An arginine stands at the end of a helix on this target, carrying its positive charge to the edge of a small loop. Close by are a glutamate, which is negatively charged, and a greasy helical stretch with two leucines. A binder here has to satisfy both charge and grease.

The target is a metalloregulator from Brevundimonas, a member of the ArsR/SmtB family of transcription factors, known for repressors that release DNA on sensing metal ions. The binder is a nanobody, whose three loops (CDR1, CDR2 and CDR3) usually do the gripping. All structures and binding effects here are computed estimates, with no experiment behind them yet.

Target sequence: MQPLSHPPDDALSLERIFHALGDPARLTIFRRIARGDGLACGEVCAVMPRSTLSVHTRILRDAGLIRSERRGKSVISRVRAEALEARFPGLLNLALTAPAVTFD

Starting nanobody: QVQLVETGGGLVQTGGSLRLSCKASGRTYSVFSMGWFRQAPGKERDFVAKIWFGDGSTTYADSVKGRFTISRDNASNMVYLLMNNLKPEDTAVYYCAASSKLSEYRVGEDYFDYWGQGTQVTVSS

Backbone model:
């Protein structure tokens, strides 16, 4: 099983994080990953094709917002909460709980 | 560091109502859920209710469903437990608890990082 690549904790950058969260679909996906506690994103993010979901989760992963690992046929993602809070205190609270534009 | 202070406990007759309040202070931006536990004399501390701060999702112990309502005031870092149709078996010390962990599904004591000192609720027959 080939591991997924992640930036180190000291390489997290605010501009990459804002770019990653500056898409309504990606913000929604990020919030669902946070509440899902390691469930496969397909189980919690089933509003789009798997290939499109894979692109969005890769962007979140490359920004350092989530850590992903393969488990069998699934990819399990978790928010990198400790690293993000240490580097950017309060960013997670804003990202997860602040009002957002809805697309319903 | 998060501090939790409960208020609103007291003596009430069977069938009555109380509202408990919990104020969080300190590094509250690191808190993603809050909840209530209770401990009756001689018993272990049991889960009562939890609210997830992301979307307001709530979880209740089976023994209180339909009678208790947990809510949050987004502006004030206050969490409330409205307790209706109280029974003698609801008599306990009620503890406010808070978590900085992101899991929405967990309700065990080990999920919660911060605890209040507790407030007594006594339901007389």

The arginine is Arg35, the glutamate Glu85, and the leucines Leu92 and Leu96. The starting nanobody had no trustworthy modeled pose, so its contacts can't be described. Each candidate below carried three swaps and was compared with the parent, the best design so far.

### Trial 1: positions 29, 103 and 105

Candidate with Tyr29→Asp in CDR1 plus Ser103→Thr and Tyr105→Phe in CDR3: relative to the parent, predicted binding deteriorated. The starting design remained the parent. Neither version gave a reliable pose, so no contact explains the result. One possible factor is that Asp29 replaced a large aromatic ring with a small negative charge.

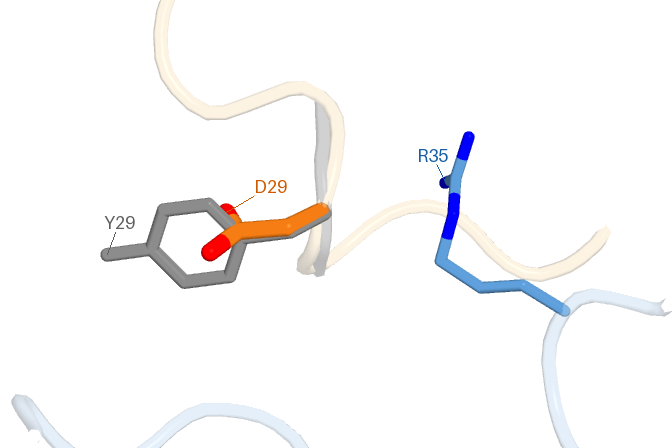
Tyr29→Asp, with the old side chain in gray, the new one in orange and the target's Arg35 in blue; the old binder is laid onto the new pose. Only one of the repeated predictions is pictured each time, with dashes for its possible hydrogen bonds; the discussion ignores those that don't recur across predictions.

### Trial 2: positions 29, 53 and 106

What was modeled here was Tyr29→Phe in CDR1, Phe53→Leu in CDR2 and Arg106→Ser in CDR3, and together they appeared to impair predicted binding. The parent stayed as it was. Again there was no dependable pose on either side. The swaps removed a hydroxyl, an aromatic ring and a positive charge, but the model can't say which loss mattered.

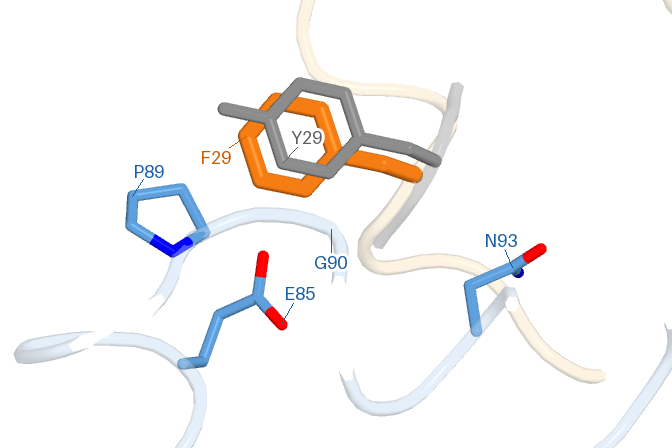
Tyr29→Phe, shown with the target's Glu85, Pro89, Gly90 and Asn93.

### Trial 3: positions 103, 104 and 105

With Ser103→Asn, Glu104→Gln and Tyr105→Phe, all in CDR3, the complex was predicted to be far more stable. This candidate became the new parent, and its pose could be read. Gln104 lay against the target's Arg35 and paired with it backbone to backbone through a hydrogen bond. Asn103 lightly touched Ala34, Arg35, Gly36 and Asp37, while Phe105 grazed Arg35. Losing Glu104's charge did not prevent contact with Arg35, since the backbone carried the hydrogen bond. Phe105 had already appeared in the first trial without a gain, so it was probably not sufficient alone.

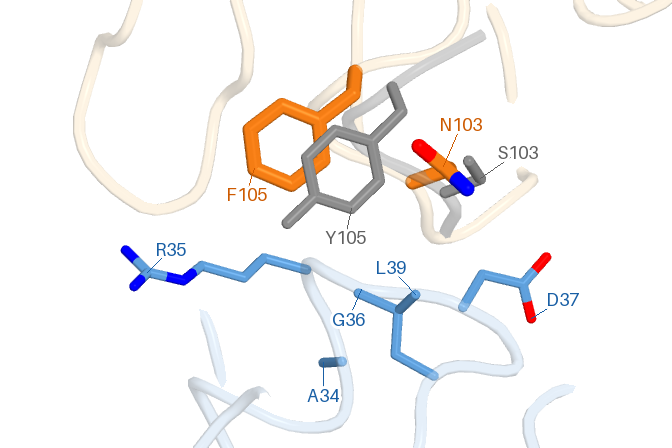
Ser103→Asn and Tyr105→Phe, shown with the target's Ala34, Arg35, Gly36, Asp37 and Leu39.

### Trial 4: positions 29, 32 and 105

Candidate with Tyr29→His and Phe32→Met in CDR1 and Phe105→Leu in CDR3: predicted binding fell far below the parent's, which was kept. In the parent, Tyr29 had packed against Glu85, Pro89, Gly90 and Asn93, with its backbone hydrogen-bonded to Asn93. Phe32 had covered Leu92, Asn93 and Leu96. The candidate had no confident placement, perhaps because Met32 and Leu105 lacked the flat rings they replaced.

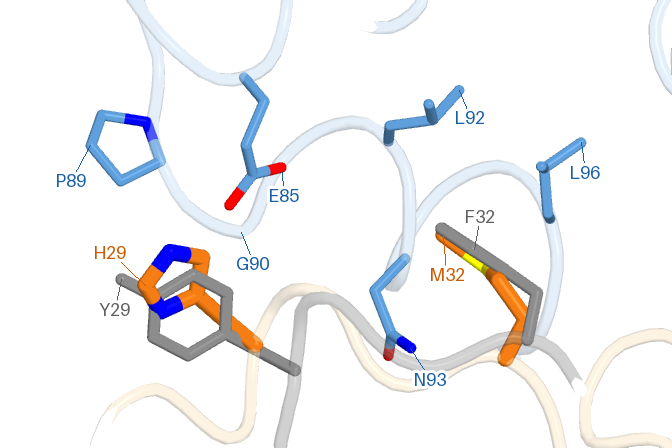
Tyr29→His and Phe32→Met, shown with the target's Glu85, Pro89, Gly90, Leu92, Asn93 and Leu96.

### Trial 5: positions 29, 54 and 107

What was modeled was Tyr29→Trp in CDR1, Gly54→Pro in CDR2 and Val107→Thr in CDR3, and the set appeared to enhance predicted binding. All three swaps were carried forward in a new parent. Trp29 gave up some of tyrosine's packing but stayed against Gly90, kept its backbone hydrogen bond to Asn93 and added a hydrogen bond to Glu85. Pro54 packed on Leu96, which Gly54 had only brushed. Position 107 made no steady contact before or after. The likely benefit was a polar link at Glu85 plus extra nonpolar cover on Leu96, though the two were not separated.

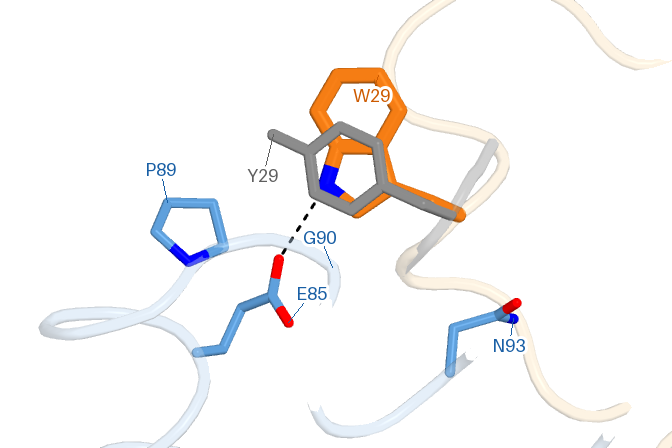
Tyr29→Trp, shown with the target's Glu85, Pro89, Gly90 and Asn93.

### Trial 6: positions 29, 54 and 102

With Trp29→Tyr, Pro54→Phe and Leu102→Glu, the complex was predicted to be far less stable, and the parent stood. In that parent, Leu102 of CDR3 nestled among the target's Ala34, Val79, Ala81 and Leu96, all nonpolar. The candidate's own pose was unreliable. Glu102 would bring a negative charge into that greasy pocket, a probable contributor to the drop.

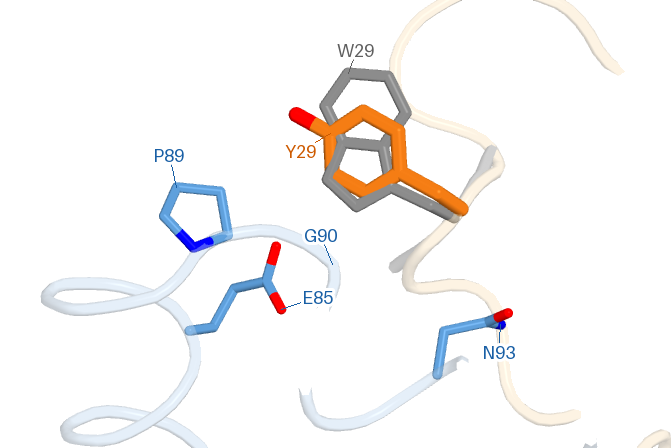
Trp29→Tyr, laid onto the earlier design's pose, with the target's Glu85, Pro89, Gly90 and Asn93.

### Trial 7: positions 30, 32 and 102

Candidate with Ser30→Ala and Phe32→Leu in CDR1 and Leu102→Val in CDR3: predicted binding deteriorated sharply, leaving the parent in place. Ser30 had made only a light touch on Glu85, whereas Phe32 and Leu102 both sat on the nonpolar surface. No clear pose emerged. All three new side chains were smaller, so poorer filling of that surface is a reasonable suspicion.

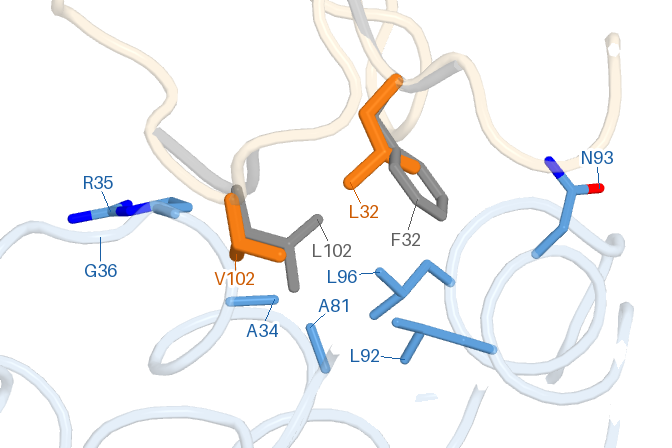
Phe32→Leu and Leu102→Val, laid onto the earlier design's pose, with the target's Ala34, Arg35, Gly36, Ala81, Leu92, Asn93 and Leu96.

### Trial 8: positions 32, 54 and 105

What was modeled was Phe32→Tyr, Pro54→Leu and Phe105→Trp, and it appeared to impair predicted binding severely. The parent was retained. Its Phe105 packed on Arg35 and Asp37, at the charged end of the site. Positions 32 and 105 both kept an aromatic ring, yet the pose was lost. Tyrosine's added hydroxyl may suit the leucines under position 32 poorly, and tryptophan may be too bulky at 105.

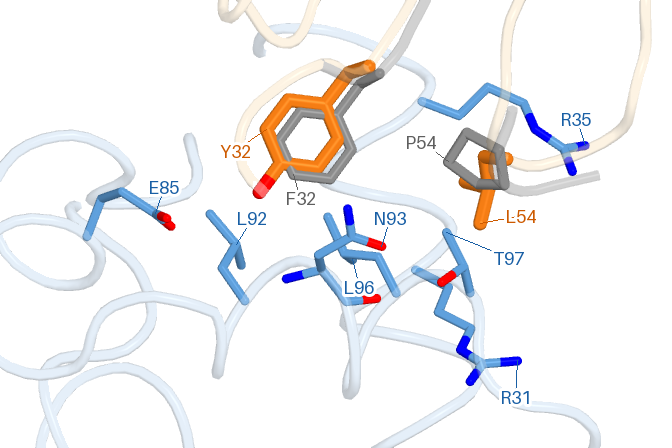
Phe32→Tyr and Pro54→Leu, shown with the target's Arg31, Arg35, Glu85, Leu92, Asn93, Leu96 and Thr97.

### Trial 9: positions 102, 105 and 109

With Leu102→Val, Phe105→Gly and Glu109→Pro, all in CDR3, the complex was predicted to be far less stable. The parent was unchanged. Glu109 had made no steady contact, so its replacement cost no visible interaction. Glycine, however, has no side chain to cover Arg35 and Asp37 as Phe105 had, which may have contributed to the absence of a firm pose.

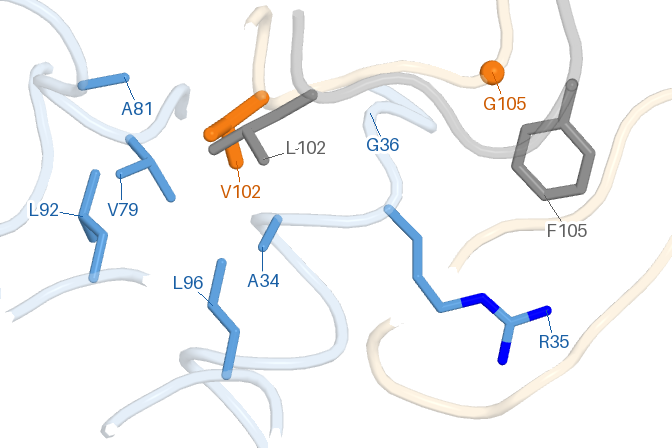
Leu102→Val and Phe105→Gly, shown with the target's Ala34, Arg35, Gly36, Val79, Ala81, Leu92 and Leu96.

### Trial 10: positions 54, 102 and 105

Candidate with Pro54→Gln in CDR2 and Leu102→Pro and Phe105→Leu in CDR3: predicted binding was much weaker than the parent's, and the parent was kept. The model could not place this candidate with confidence. Gln54 would set a polar group against Leu96, and Pro102 would put a rigid ring where a flexible leucine had filled the pocket. Either could have hurt.

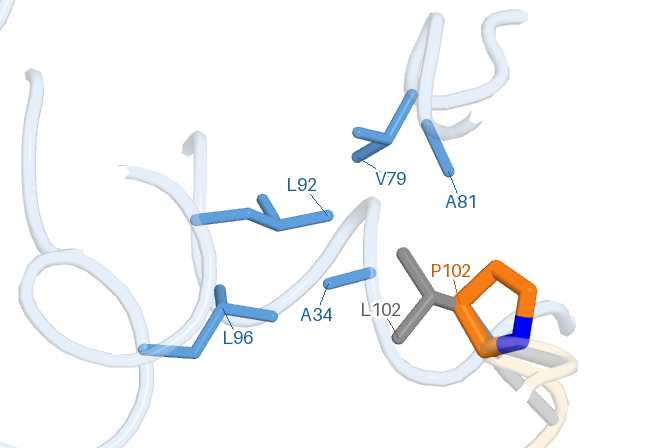
Leu102→Pro, laid onto the earlier design's pose, with the target's Ala34, Val79, Ala81, Leu92 and Leu96.

### Trial 11: positions 32, 54 and 105

What was modeled was Phe32→Ile, Pro54→Tyr and Phe105→Val, and it appeared to impair predicted binding by a wide margin. The parent carried on. Ile32 and Val105 were still nonpolar but had no rings to lay over Leu92 and Leu96 or over Arg35. That loss is a plausible cause of the unresolved pose, although Tyr54 changed the neighboring CDR2 contact too.

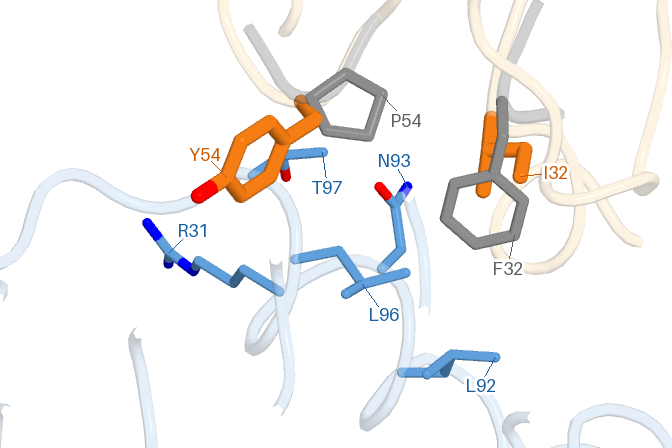
Phe32→Ile and Pro54→Tyr, shown with the target's Arg31, Leu92, Asn93, Leu96 and Thr97.

### Trial 12: positions 54, 102 and 105

With Pro54→Gly, Leu102→Val and Phe105→Gly, the complex was predicted to be far less stable, so the parent remained. This time the pose was readable. Gly54 and Gly105 only skimmed the surface that proline and phenylalanine had packed against. Val102 still reached Val79, Ala81 and Leu96 and touched Leu92, but lost Ala34. Elsewhere, Trp29 lost its hydrogen bond to Glu85, and Gln104 lost its backbone pairing with Arg35. Binder Asp55 gained a salt bridge with Arg35, and Phe32 reached Thr97. Those gains apparently did not make up for the thinner packing and lost hydrogen bonds.

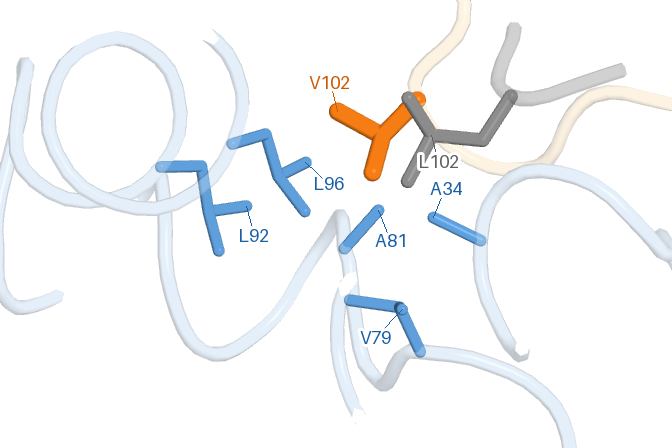
Leu102→Val, shown with the target's Ala34, Val79, Ala81, Leu92 and Leu96.

### Trial 13: positions 29, 102 and 103

Candidate with Trp29→Ser in CDR1 and Leu102→Met and Asn103→Lys in CDR3: predicted binding deteriorated greatly relative to the parent, which was retained. No convincing pose was found. Asn103 had lightly touched Ala34, Arg35 and Gly36. Lys103 would place a second positive charge near Arg35, where repulsion is likely, while Ser29 gave up the whole indole ring.

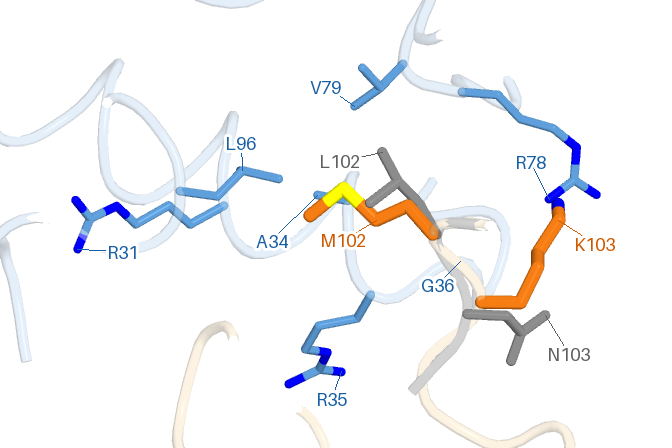
Leu102→Met and Asn103→Lys, laid onto the earlier design's pose, with the target's Arg31, Ala34, Arg35, Gly36, Arg78, Val79 and Leu96.

### Trial 14: positions 30, 52 and 102

What was modeled was Ser30→Arg in CDR1, Trp52→Phe in CDR2 and Leu102→Phe in CDR3, and it appeared to impair predicted binding heavily. The parent held its place. There, Trp52 had packed on Ala34 and Arg35. The new pose was too uncertain to interpret. Phe52 offers a smaller surface than tryptophan, while Phe102 may have been too large for leucine's pocket.

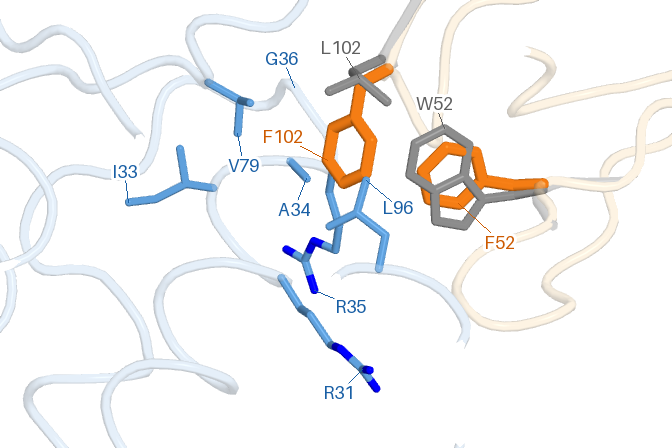
Trp52→Phe and Leu102→Phe, laid onto the earlier design's pose, with the target's Arg31, Ile33, Ala34, Arg35, Gly36, Val79 and Leu96.

### Trial 15: positions 29, 103 and 104

With Trp29→Tyr, Asn103→Ser and Gln104→Glu, the complex was predicted to be far less stable, and the parent stayed. Here the contacts could be followed. Glu104 kept its packing and backbone pairing with Arg35 and added a salt bridge. Tyr29, however, retained only its packing on Gly90, losing the hydrogen bonds to Glu85 and Asn93. Leu102 also let go of Ala34, and Phe105 of Arg35. The extra charge pairing seemingly did not offset those losses.

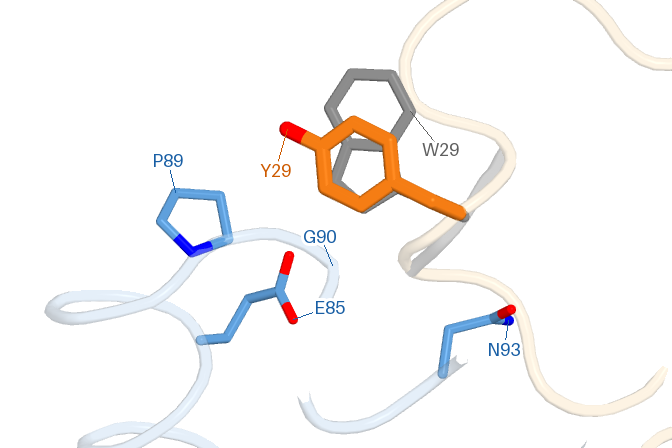
Trp29→Tyr, shown with the target's Glu85, Pro89, Gly90 and Asn93.

### Trial 16: positions 30, 32 and 105

Candidate with Ser30→Arg and Phe32→Thr in CDR1 and Phe105→Ser in CDR3: predicted binding dropped far below the parent's, which was kept. Arg30 might have been expected to attract Glu85, but no secure pose showed it doing so. Thr32 and Ser105 were small and polar where phenylalanines had packed, a likely handicap.

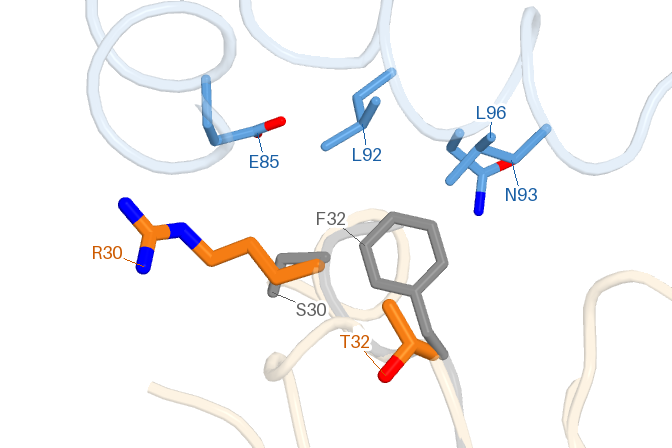
Ser30→Arg and Phe32→Thr, laid onto the earlier design's pose, with the target's Glu85, Leu92, Asn93 and Leu96.

### Trial 17: positions 32, 103 and 104

What was modeled was Phe32→Trp in CDR1 and Asn103→Phe and Gln104→Tyr in CDR3, and it appeared to impair predicted binding strongly. The parent was not replaced. Every new side chain was larger than the old one. Crowding is a fair guess, but without a settled pose it remains only that.

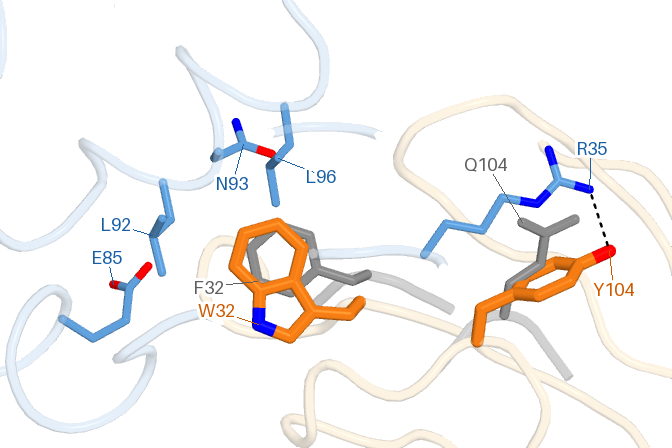
Phe32→Trp and Gln104→Tyr, shown with the target's Arg35, Glu85, Leu92, Asn93 and Leu96.

### Trial 18: positions 29, 32 and 102

With Trp29→Phe, Phe32→Trp and Leu102→Ala, the complex was predicted to be far less stable, and the parent persisted. Its contacts could not be traced in the candidate. Ala102 was probably too short to fill the space leucine had occupied, and Phe29 lacked any polar group to hydrogen-bond with Glu85.

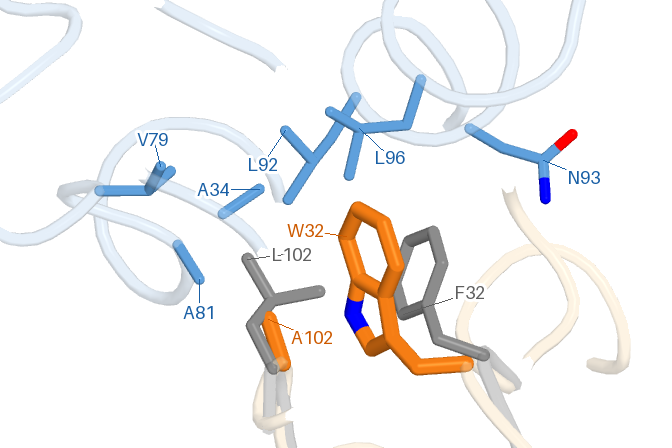
Phe32→Trp and Leu102→Ala, laid onto the earlier design's pose, with the target's Ala34, Val79, Ala81, Leu92, Asn93 and Leu96.

### Trial 19: positions 32, 103 and 105

Candidate with Phe32→Ile in CDR1 and Asn103→Leu and Phe105→Leu in CDR3: relative to the parent, predicted binding deteriorated by a large margin. The parent was kept. No reliable pose was recovered. Two aromatic rings had again given way to aliphatic chains, and Leu103 had replaced a polar residue beside Arg35 and Asp37; their separate effects are unknown.

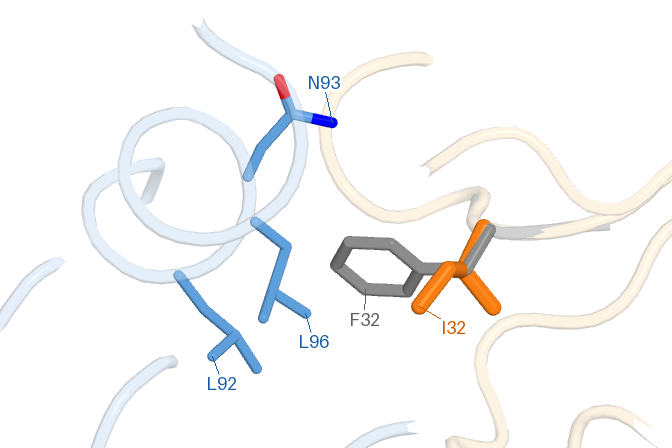
Phe32→Ile, laid onto the earlier design's pose, with the target's Leu92, Asn93 and Leu96.

### The resulting design

The overall best was the candidate from Trial 5, combining Trp29, Pro54, Asn103, Gln104, Phe105 and Thr107. It was predicted to bind far better than the starting nanobody, with moderate confidence in its interface.

Final nanobody: QVQLVETGGGLVQTGGSLRLSCKASGRTWSVFSMGWFRQAPGKERDFVAKIWFPDGSTTYADSVKGRFTISRDNASNMVYLLMNNLKPEDTAVYYCAASSKLNQFRTGEDYFDYWGQGTQVTVSS

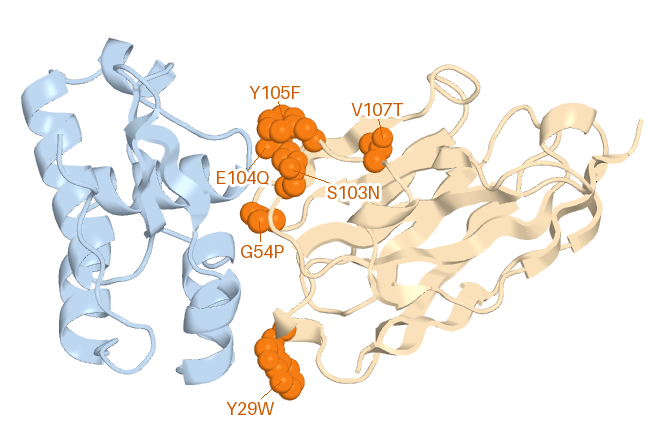
The whole final complex, with the target in pale blue, the binder in pale orange and the side chains that differ from the start as orange spheres.

### What this target wants from a binder

The predictions favor a nonpolar core flanked by polar anchors. At the core, Leu102 filled the pocket formed by Ala34, Val79, Ala81 and Leu96. Smaller, larger, rigid and charged replacements all came in candidates that fared far worse. Phe32 belonged over Leu92, Asn93 and Leu96, and neither aliphatic nor other aromatic side chains were seen to match it. Pro54 added modest nonpolar cover on Leu96.

At the edges, Trp29 combined packing on Gly90 with hydrogen bonds to Glu85 and, through its backbone, Asn93. Around Arg35, the favored arrangement was flat packing from Trp52 and Phe105 plus backbone pairing from Gln104. A small polar residue, asparagine, suited position 103, whereas added positive charge there looks risky.

A new salt bridge to Arg35 should not be bought at the expense of these contacts: both candidates that gained one were still predicted to be far worse. Because every candidate changed three positions at once, these are preferences for whole combinations, and the weight of any single residue remains uncertain.